# Designing a minibinder against an N-acetyltransferase domain-containing protein

Our target was an N-acetyltransferase domain-containing protein, with this sequence: MKKNAVEIRPWEESDRPFLRTIYLHARREGWPWLDGSEWQLEDFDADTLGETILVAQADGHRLGFASIAENDNFLHHLFVAPDAQGRGVGAALLEAVQARFTGTGALKCLEKNERALRFYARHGWVQEGHGDAPEGAYLLLHFRKS

We began from this 88-residue minibinder: MKLKKELFDMVFQPDRASVAMALVKEDEKGREIIKELINFDVKVYKENGKWVLESEEGRIEAKSKEELKEKVKELYLKKLKEKVKKLQ

A model of the two together, with the target as the first chain:
């Protein structure tokens, strides 16, 4: 395999099948305690309507995505395809998201998602609050730009 | 691991289509995980009243986009399942 740098770019309509697929998978992996039997591929469309979507790509292959409610400096979703793990894709996506923030960034991460919490902590996100959602208890994390 | 389900989506553009497919398996703890995910773009066009898809895997013809989606799903899911079986 030739190694090319992971490229982060705005999404295109041709990305939609990929985006729908990994979004559905990532929700099932991230919320295994929830009954996801009613989740559909098309949920991606409604759940990201009006958001900025960035796609990670290398060697002509889509590797992951992030979606941002940019007016709120809020990272809504960040997911990496299973076969793209361990290549720094998540870090590349997160870095691109952070660069787009115009102030303090924010995200909600479920308390049970220890892997994601460790990932965000390694990248400078800190807990600023907590709450409850239908998906479970979550932490509110902030990223402060220097 | 047990095959739980198949995911498939296909979006048409004027001269191509984008396809994503995945096999979902259930691990020993009952969690659903994607075992294999593939995504790719392929050439698609209309010729003599038929929809045509051309790829490295061959040529597929169909009377409608809906029929083309079903043929693509059948062909590539079979290949994906064979790939997963070899990895077990």
């Amino acid at each position: 395999m030739k190694k090319n740098a992971v490229e982060i770019r705005p999404w295109e309509e041709s990305d939609r099948p990929f985006l729908r697929t990994i979004y559905l998978h990532a929700r099932r992996e991230g919320w295994p305690w929830l009954d996801g039997s009613e989740w559909q591929l098309e949920d991606f469309d409604a759940d990201t309507l009006g958001e900025t979507i960035l796609v990670a790509q290398a060697d002509g292959h889509r590797l992951g995505f992030a979606s941002i409610a940019e007016n709120d400096n809020f990272l809504h979703h960040l997911f990496v395809a299973p076969d793209a793990q361990g290549r720094g894709v998540g870090a590349a996506l997160l870095e691109a998201v952070q660069a787009r923030f115009t102030g303090t960034g924010a995200l909600k991460c479920l308390e049970k998602n220890e892997r994601a919490l460790r990932f965000y902590a390694r990248h400078g996100w800190v807990q600023e609050g907590h709450g409850d959602a239908p998906e479970g208890a979550y932490l509110l994390l902030h990223f402060r730009k220097s | 691991m047990k095959l739980k389900k198949e995911l498939f989506d296909m979006v048409f553009q004027p001269d191509r289509a984008s396809v994503a497919m995945a096999l979902v398996k259930e691990d020993e703890k009952g969690r659903e995980i994607i075992k294999e995910l593939i995504n790719f773009d392929v050439k698609v066009y209309k010729e003599n009243g038929k929809w045509v898809l051309e790829s490295e895997e061959g040529r597929i013809e169909a009377k409608s986009k809906e029929e083309l989606k079903e043929k693509v799903k059948e062909l590539y899911l079979k290949k994906l399942k064979e790939k997963v079986k070899k990895l077990q």

Every structure and binding outcome I describe came from a prediction model, and none was measured.

## The binder's strands

The first variant carried D9E, in the binder's first strand, and recognition of the target was predicted to deteriorate. Glutamate kept aspartate's charge and added one carbon of reach. But the model could not place the binder with confidence either before or after, so we had no contacts to explain the decline. The starting design remained the current lead.

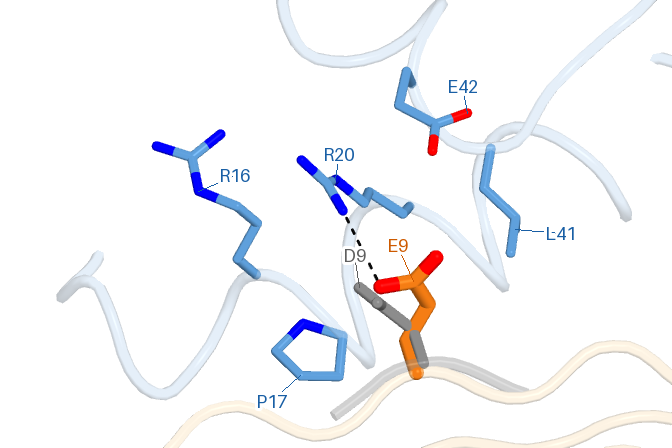
The D9E change near target Arg16, Pro17 and Arg20, with the old side chain gray, the new one orange and target residues blue, as in the other close-ups. Here and below, any dashes link polar atoms that lie close in one sampled model; the text follows the consensus of the predictions, so the two can differ.

Next came I34V with D41Q, both in the third strand. By the model's reckoning, this variant was a weaker binder than the current lead. One change trimmed a hydrophobic side chain and the other removed a negative charge. With the binder's position still uncertain, we could not say which mattered, and neither was kept.

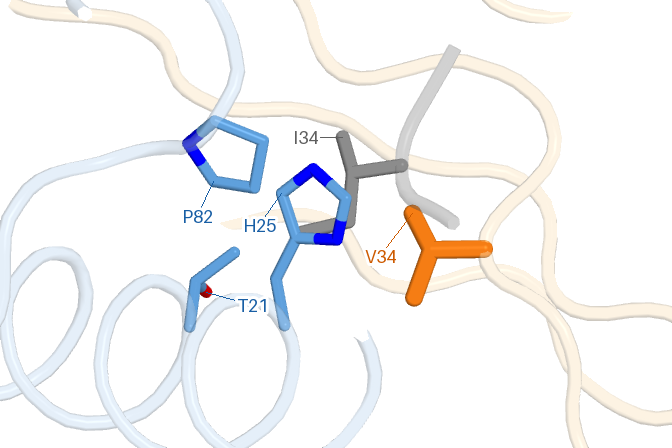
The I34V change, with target Thr21, His25 and Pro82.

R16K, in the second strand, seemed from the prediction to be favorable to binding. The model now settled on a position for the binder, with the new Lys16 just brushing target Ser14. Lysine preserved the positive charge with a smaller tip than arginine, and may have been easier to accommodate, though so faint a contact explained little. This variant became the current lead.

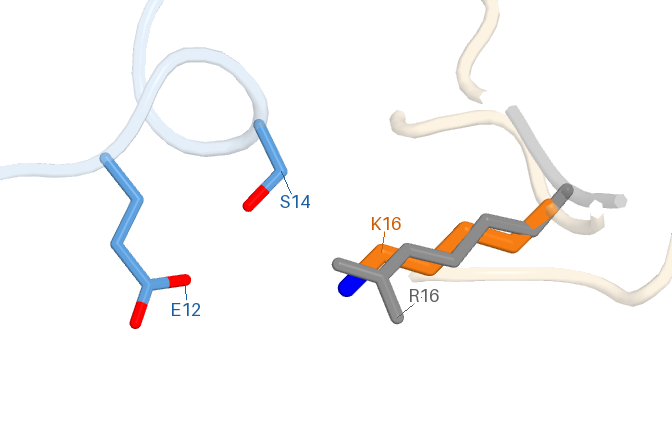
The R16K change, with target Glu12 and Ser14.

When Q13Y was applied to the first strand, predicted binding went down sharply. Binder Gln13 had grazed target Glu13 and Ser14, and with tyrosine there, the complex could no longer be modelled reliably. One reading was that this spot had no room for an aromatic ring. Glutamine stayed.

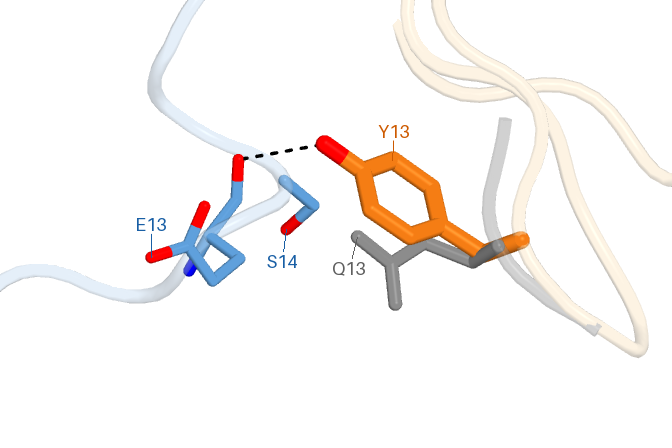
The Q13Y change, with target Glu13 and Ser14.

## Around Phe18 and Arg62 of the target

With N39Q in the third strand, recognition was expected to improve greatly. Binder Asn39 had rested against target Phe18 and made a hydrogen bond to target Arg62. Glutamine kept the Phe18 contact, lay against Arg62 as well, and hydrogen-bonded to that residue's backbone. The extra carbon probably let the same amide group reach the main chain, a less mobile partner than an arginine side chain. We carried Gln39 forward.

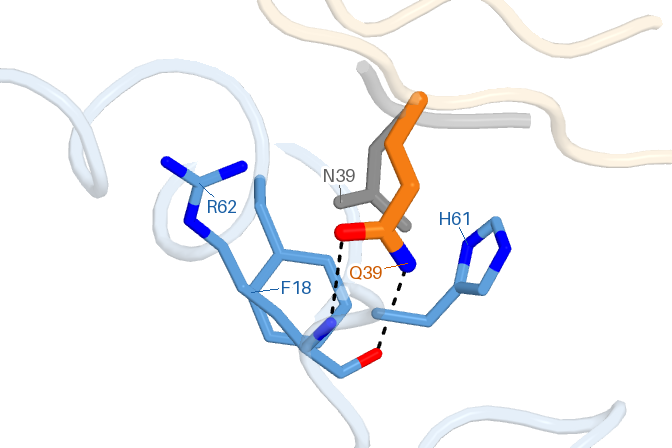
The N39Q change, with target Phe18, His61 and Arg62.

The variant combining M10S and Q39F was, as the model judged it, a much weaker binder than the current lead. Binder Met10, in the first strand, had only skimmed target Pro17, while Gln39 had held the backbone hydrogen bond to target Arg62. Afterward, no dependable binding arrangement emerged. Phenylalanine's side chain could not make that bond, which made it a natural suspect, but serine might also have unsettled the first strand. Both changes were dropped.

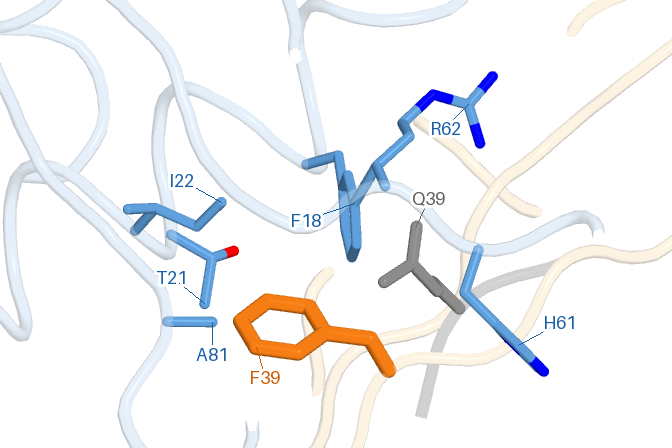
The Q39F change, with target Phe18, His61 and Arg62 among the surrounding residues.

Q13W together with L37K appeared strongly unfavorable to binding in the model. The binder moved to a different position on the target. Its Trp13 lay against target Ile22, His25, Ala26 and Pro82, away from Glu13 and Ser14, which glutamine had grazed. In the third strand, binder Leu37 had made light contact with target Phe18, Thr21, Ile22, Ala81 and Asp83, whereas Lys37 ended up near the like charge of target Arg20. Either the bulky ring or the new charge could have driven the move, and we kept neither.

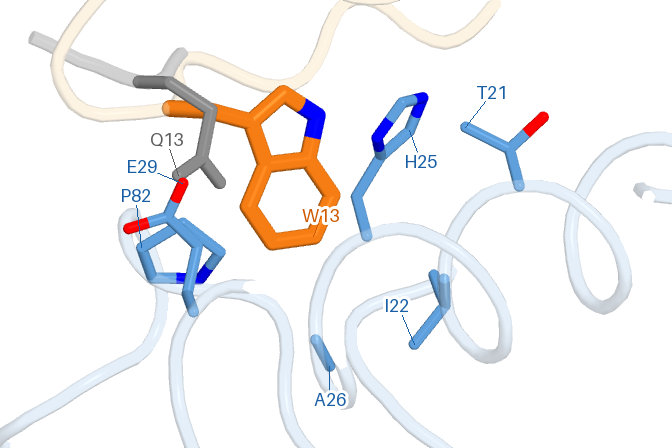
The Q13W change, with the old binder laid onto the new pose and target Ile22, His25, Ala26 and Pro82 among the residues drawn.

With Q39Y alone, computed binding fell steeply. Tyrosine still met target Phe18, but it gave up glutamine's contact with Arg62 and the backbone hydrogen bond. Farther away, binder Leu7 lost target Leu24, and binder Glu32 lost target Arg28. I took this to mean that a ring could not stand in for a slim amide here, and that a poor fit at this position could loosen distant contacts. Gln39 remained.

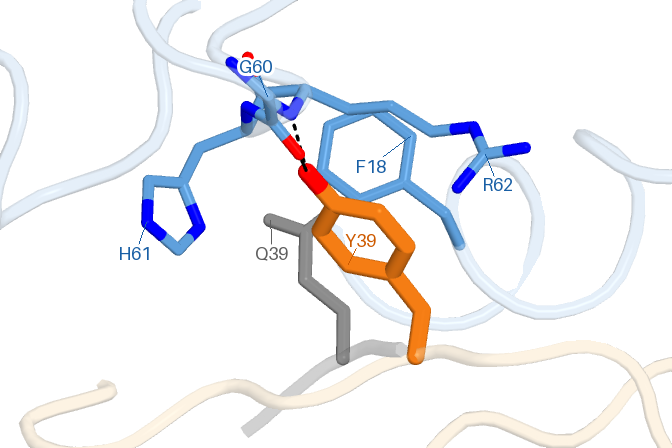
The Q39Y change, with target Phe18, Gly60, His61 and Arg62.

With V19Y in the second strand, recognition was predicted to deteriorate badly. Valine and tyrosine alike made only glancing contact with target Pro17. The variant even gained a contact between binder Leu37 and target Phe18, and a further hydrogen bond from binder Gln39 to target Arg62. The contacts therefore did not explain the result. Valine suits a strand well, so the cost may have lain within the binder itself. The current lead stood.

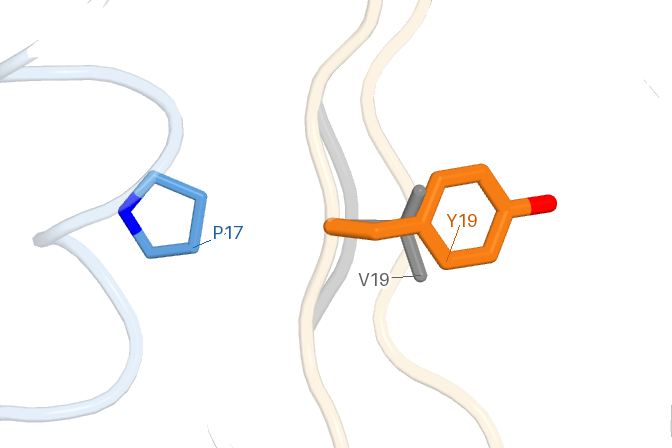
The V19Y change, with target Pro17.

## From Glu13 to Pro32 of the target

By the model's estimate, the R31D variant was a weaker binder than the current lead. Binder Arg31, in the third strand, had lain against target Pro32, and the shorter aspartate hardly reached it. Arginine's long side chain probably offered the proline ring a better surface, although the reversal of charge could also have mattered. We retained arginine.

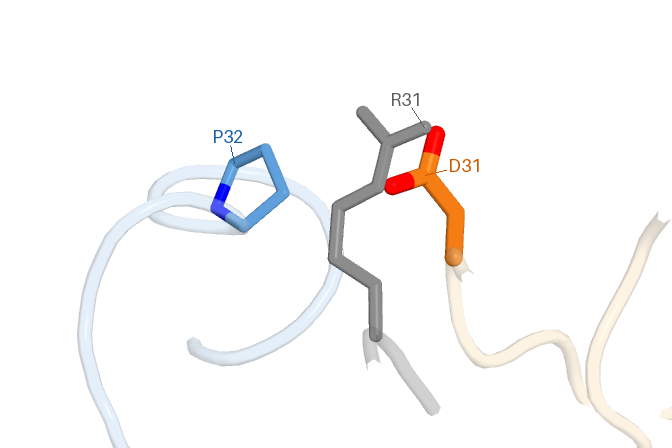
The R31D change, with the old binder laid onto the new pose and target Pro32 drawn.

D9E then came up again, this time in the current lead, and the prediction made it very unfavorable to binding. Now we could see what binder Asp9 had been doing: it sat against target Pro17 and formed a salt bridge with target Arg20. With glutamate, the model lost confidence in the binder's placement. Since the charge was unchanged, the likely issue was geometry, with the shorter side chain holding its carboxylate at a more suitable distance. Asp9 stayed.

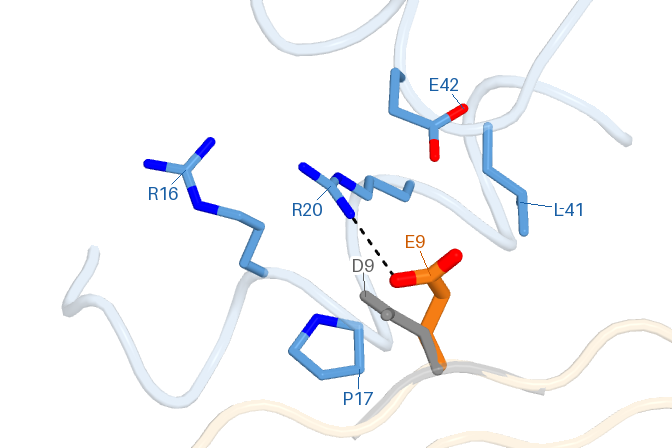
The D9E change, with target Pro17 and Arg20 among the nearby residues.

When K5E and L7M were applied together in the first strand, predicted binding went up. Binder Lys5 had been close to target Arg28, positive beside positive, and glutamate turned that repulsion into a salt bridge. Binder Leu7 had contacted target Leu24, while the longer, more flexible methionine also reached Thr21 and His25. Both changes made chemical sense, and this variant alone could not divide the credit. The pair entered the current lead.

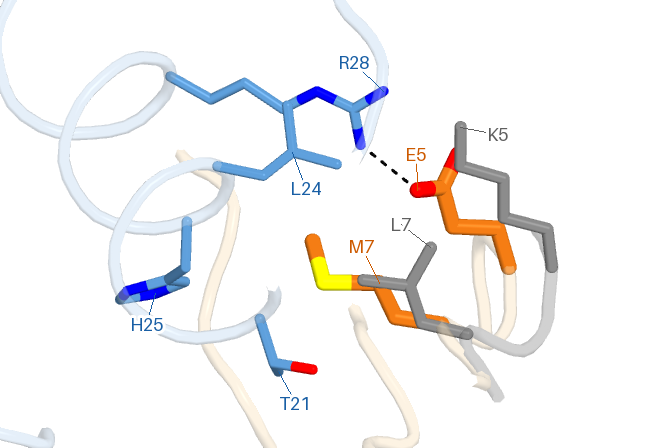
The L7M and K5E changes, with target Thr21, Leu24, His25 and Arg28.

With Q13V, recognition was expected to improve. Where binder Gln13 had merely grazed target Glu13 and Ser14, valine sat snugly against both. Recall that tyrosine had fared poorly here, as had tryptophan in a paired change. Together, these results suggested a spot suited to a compact side chain, and valine's branched shape may also have steadied the first strand. Val13 was carried forward.

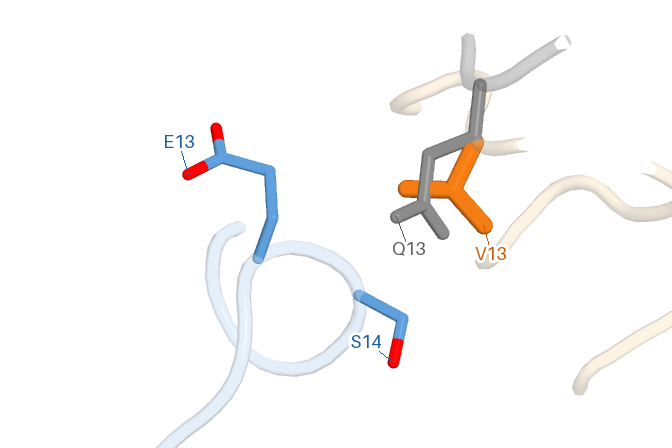
The Q13V change, with target Glu13 and Ser14.

The model rated the variant with D9Y and V13T a far weaker binder than the current lead. Binder Asp9 had supplied the Pro17 contact and the Arg20 salt bridge, and binder Val13 had fitted against target Glu13 and Ser14. With both replaced, the predicted placement became unreliable. Tyrosine removed the charge that paired with the arginine, while threonine kept roughly valine's shape but made it more polar. I suspected position 9, given its sensitivity even to glutamate, but the effects were not separated. Neither change was kept.

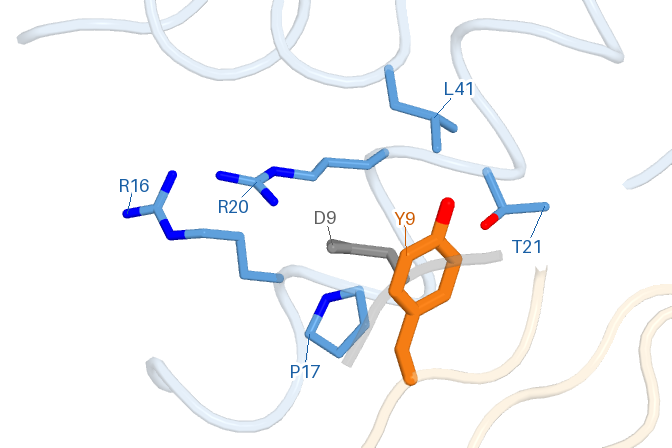
The D9Y change, with target Pro17, Arg20 and Thr21 among the residues drawn.

## The target's helical face

E32L with I34K, both in the third strand, seemed highly unfavorable to binding as modelled. Binder Glu32 had formed a salt bridge with target Arg28, and binder Ile34 had nestled against target His25 and Pro82. Neither replacement held a consistent contact. Binder Lys35 instead met target His25 and made a salt bridge with target Glu29, apparently without making up the loss. The pair had put a hydrophobic group where a charge had a partner, and a charge where a hydrophobic group had fitted. We set it aside.

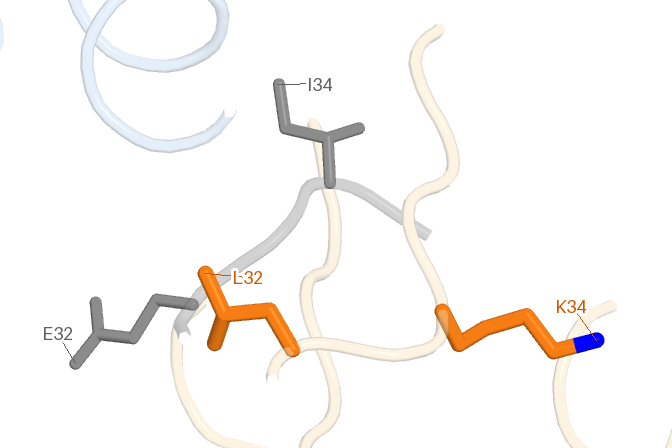
The I34K and E32L changes, with the old binder laid onto the new pose and no target residue close enough to be drawn.

When S18Y was made in the second strand, computed binding dropped a long way. Binder Ser18 had sat against target Ser14 and hydrogen-bonded to its backbone. With tyrosine, the model found no convincing arrangement for the complex. Both residues carry a hydroxyl, but tyrosine holds it at the far end of a ring, probably too far out for such a close approach. Serine stayed.

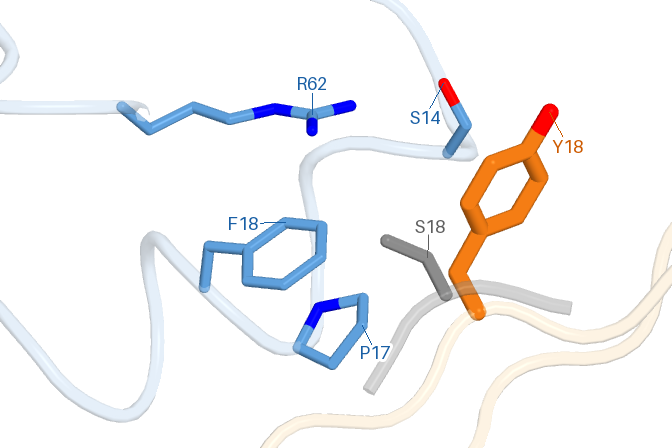
The S18Y change, with target Ser14, Pro17, Phe18 and Arg62.

With the reversal M7L, recognition was predicted to continue essentially unaltered. In the current lead, binder Met7 lay against target Leu24 and Arg28, and leucine kept only Leu24. Either hydrophobic side chain therefore seemed adequate. This also suggested that K5E had supplied most of the earlier paired gain, although the binder had acquired Val13 in between. The current lead kept methionine.

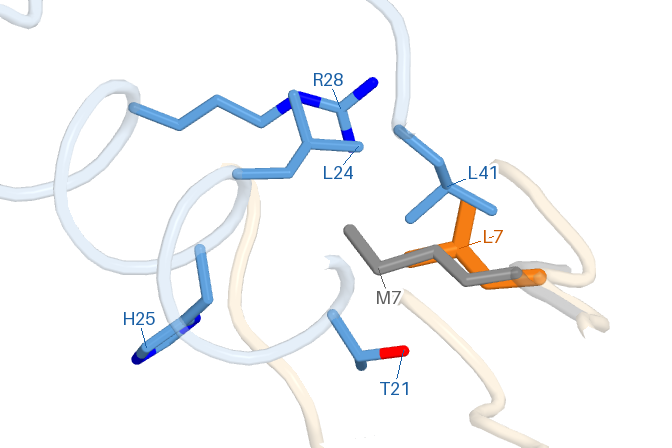
The M7L change, with target Thr21, Leu24, His25 and Arg28.

By the model's reckoning, the variant with M7Q and E32D bound more weakly than the current lead. Binder Gln7 contacted target His25 in place of methionine's Leu24 and Arg28. Binder Asp32 still touched Arg28 but lacked glutamate's salt bridge, and binder Val24 gained a contact with target His25. A polar group may have suited Leu24 poorly, or the shorter acid may have fallen short of its partner, or both. Neither change was adopted.

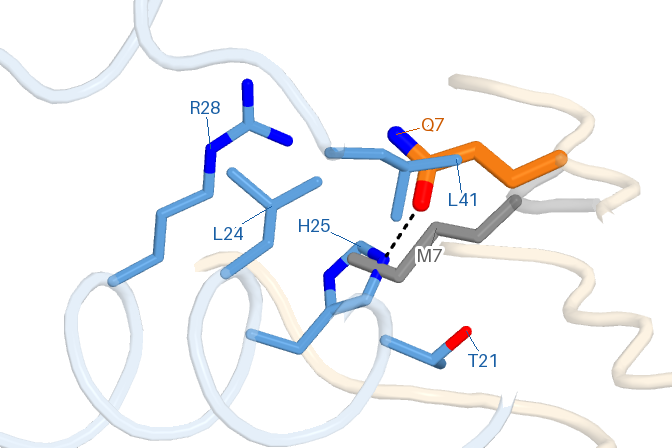
The M7Q change, with target Leu24, His25 and Arg28 among the residues drawn.

F8L together with A22D appeared, in the prediction, deeply unfavorable to binding. Binder Phe8, in the first strand, had only brushed target Leu41, and binder Ala22, in the second, had only brushed target Thr21. Yet the model could no longer position the variant with any assurance. Those slight contacts hardly explained it. Losing the ring might have disturbed the binder's fold, or aspartate might have put a charge in a cramped spot. The current lead was unchanged.

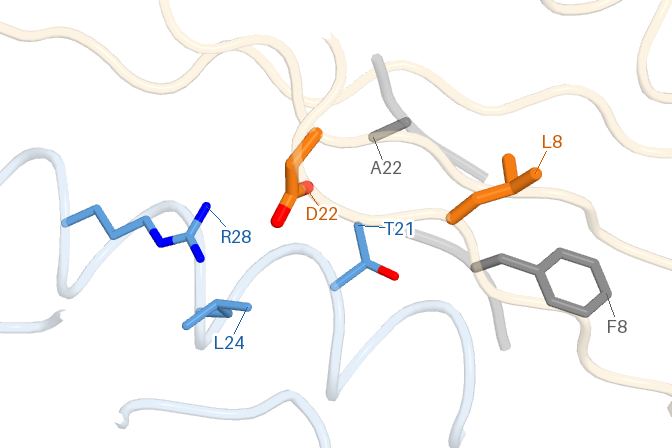
The A22D and F8L changes, with the variant laid onto the earlier design's pose and target Thr21, Leu24 and Arg28 drawn.

## What this target wants from a binder

The best design overall carried K5E, L7M, Q13V, R16K and N39Q. It was predicted to bind far better than the starting design, with a confidently modelled interface.

Its sequence was: MKLKEEMFDMVFVPDKASVAMALVKEDEKGREIIKELIQFDVKVYKENGKWVLESEEGRIEAKSKEELKEKVKELYLKKLKEKVKKLQ

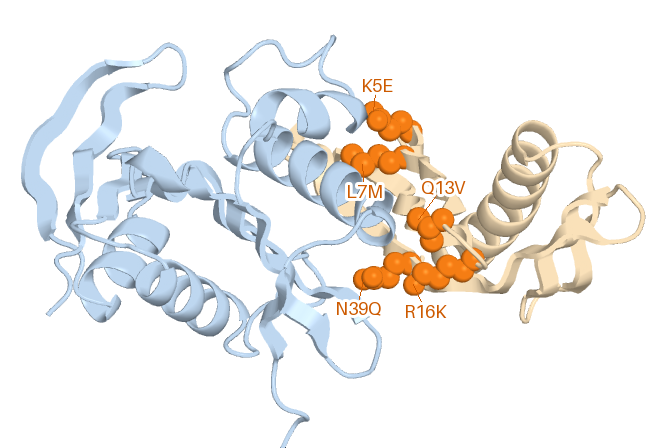
The whole final complex, with the target pale blue, the binder pale orange and the side chains that differ from the start shown as orange spheres.

So what did the predictions favor? First, they favored acidic side chains of suitable length facing the target's arginines. Binder Glu5 and Glu32 paired with Arg28, Asp9 with Arg20, and Asp41 with Arg62. At binder position 39, they preferred glutamine, which lay against target Phe18, His61 and Arg62 and reached the Arg62 backbone.

Along the target's helical face, they favored small side chains and modest hydrophobic ones. Binder Val13 fitted against Glu13 and Ser14, and binder Ser18 bonded to the Ser14 backbone. Binder Val11 and Ala20 covered Pro17, though neither was varied. Methionine or leucine at binder position 7 served Leu24, and binder Ile34 met His25 and Pro82. Lysine was preferred to arginine at binder position 16, even though it finished near the like charge of target Arg62.

The predictions argued against aromatic rings at binder positions 13, 18, 19 and 39, against lengthening Asp9, and against aspartate at position 31. With less certainty, since the changes came in pairs, they also discouraged a positive charge at binder position 5, 34 or 37, and the loss of glutamate at position 32.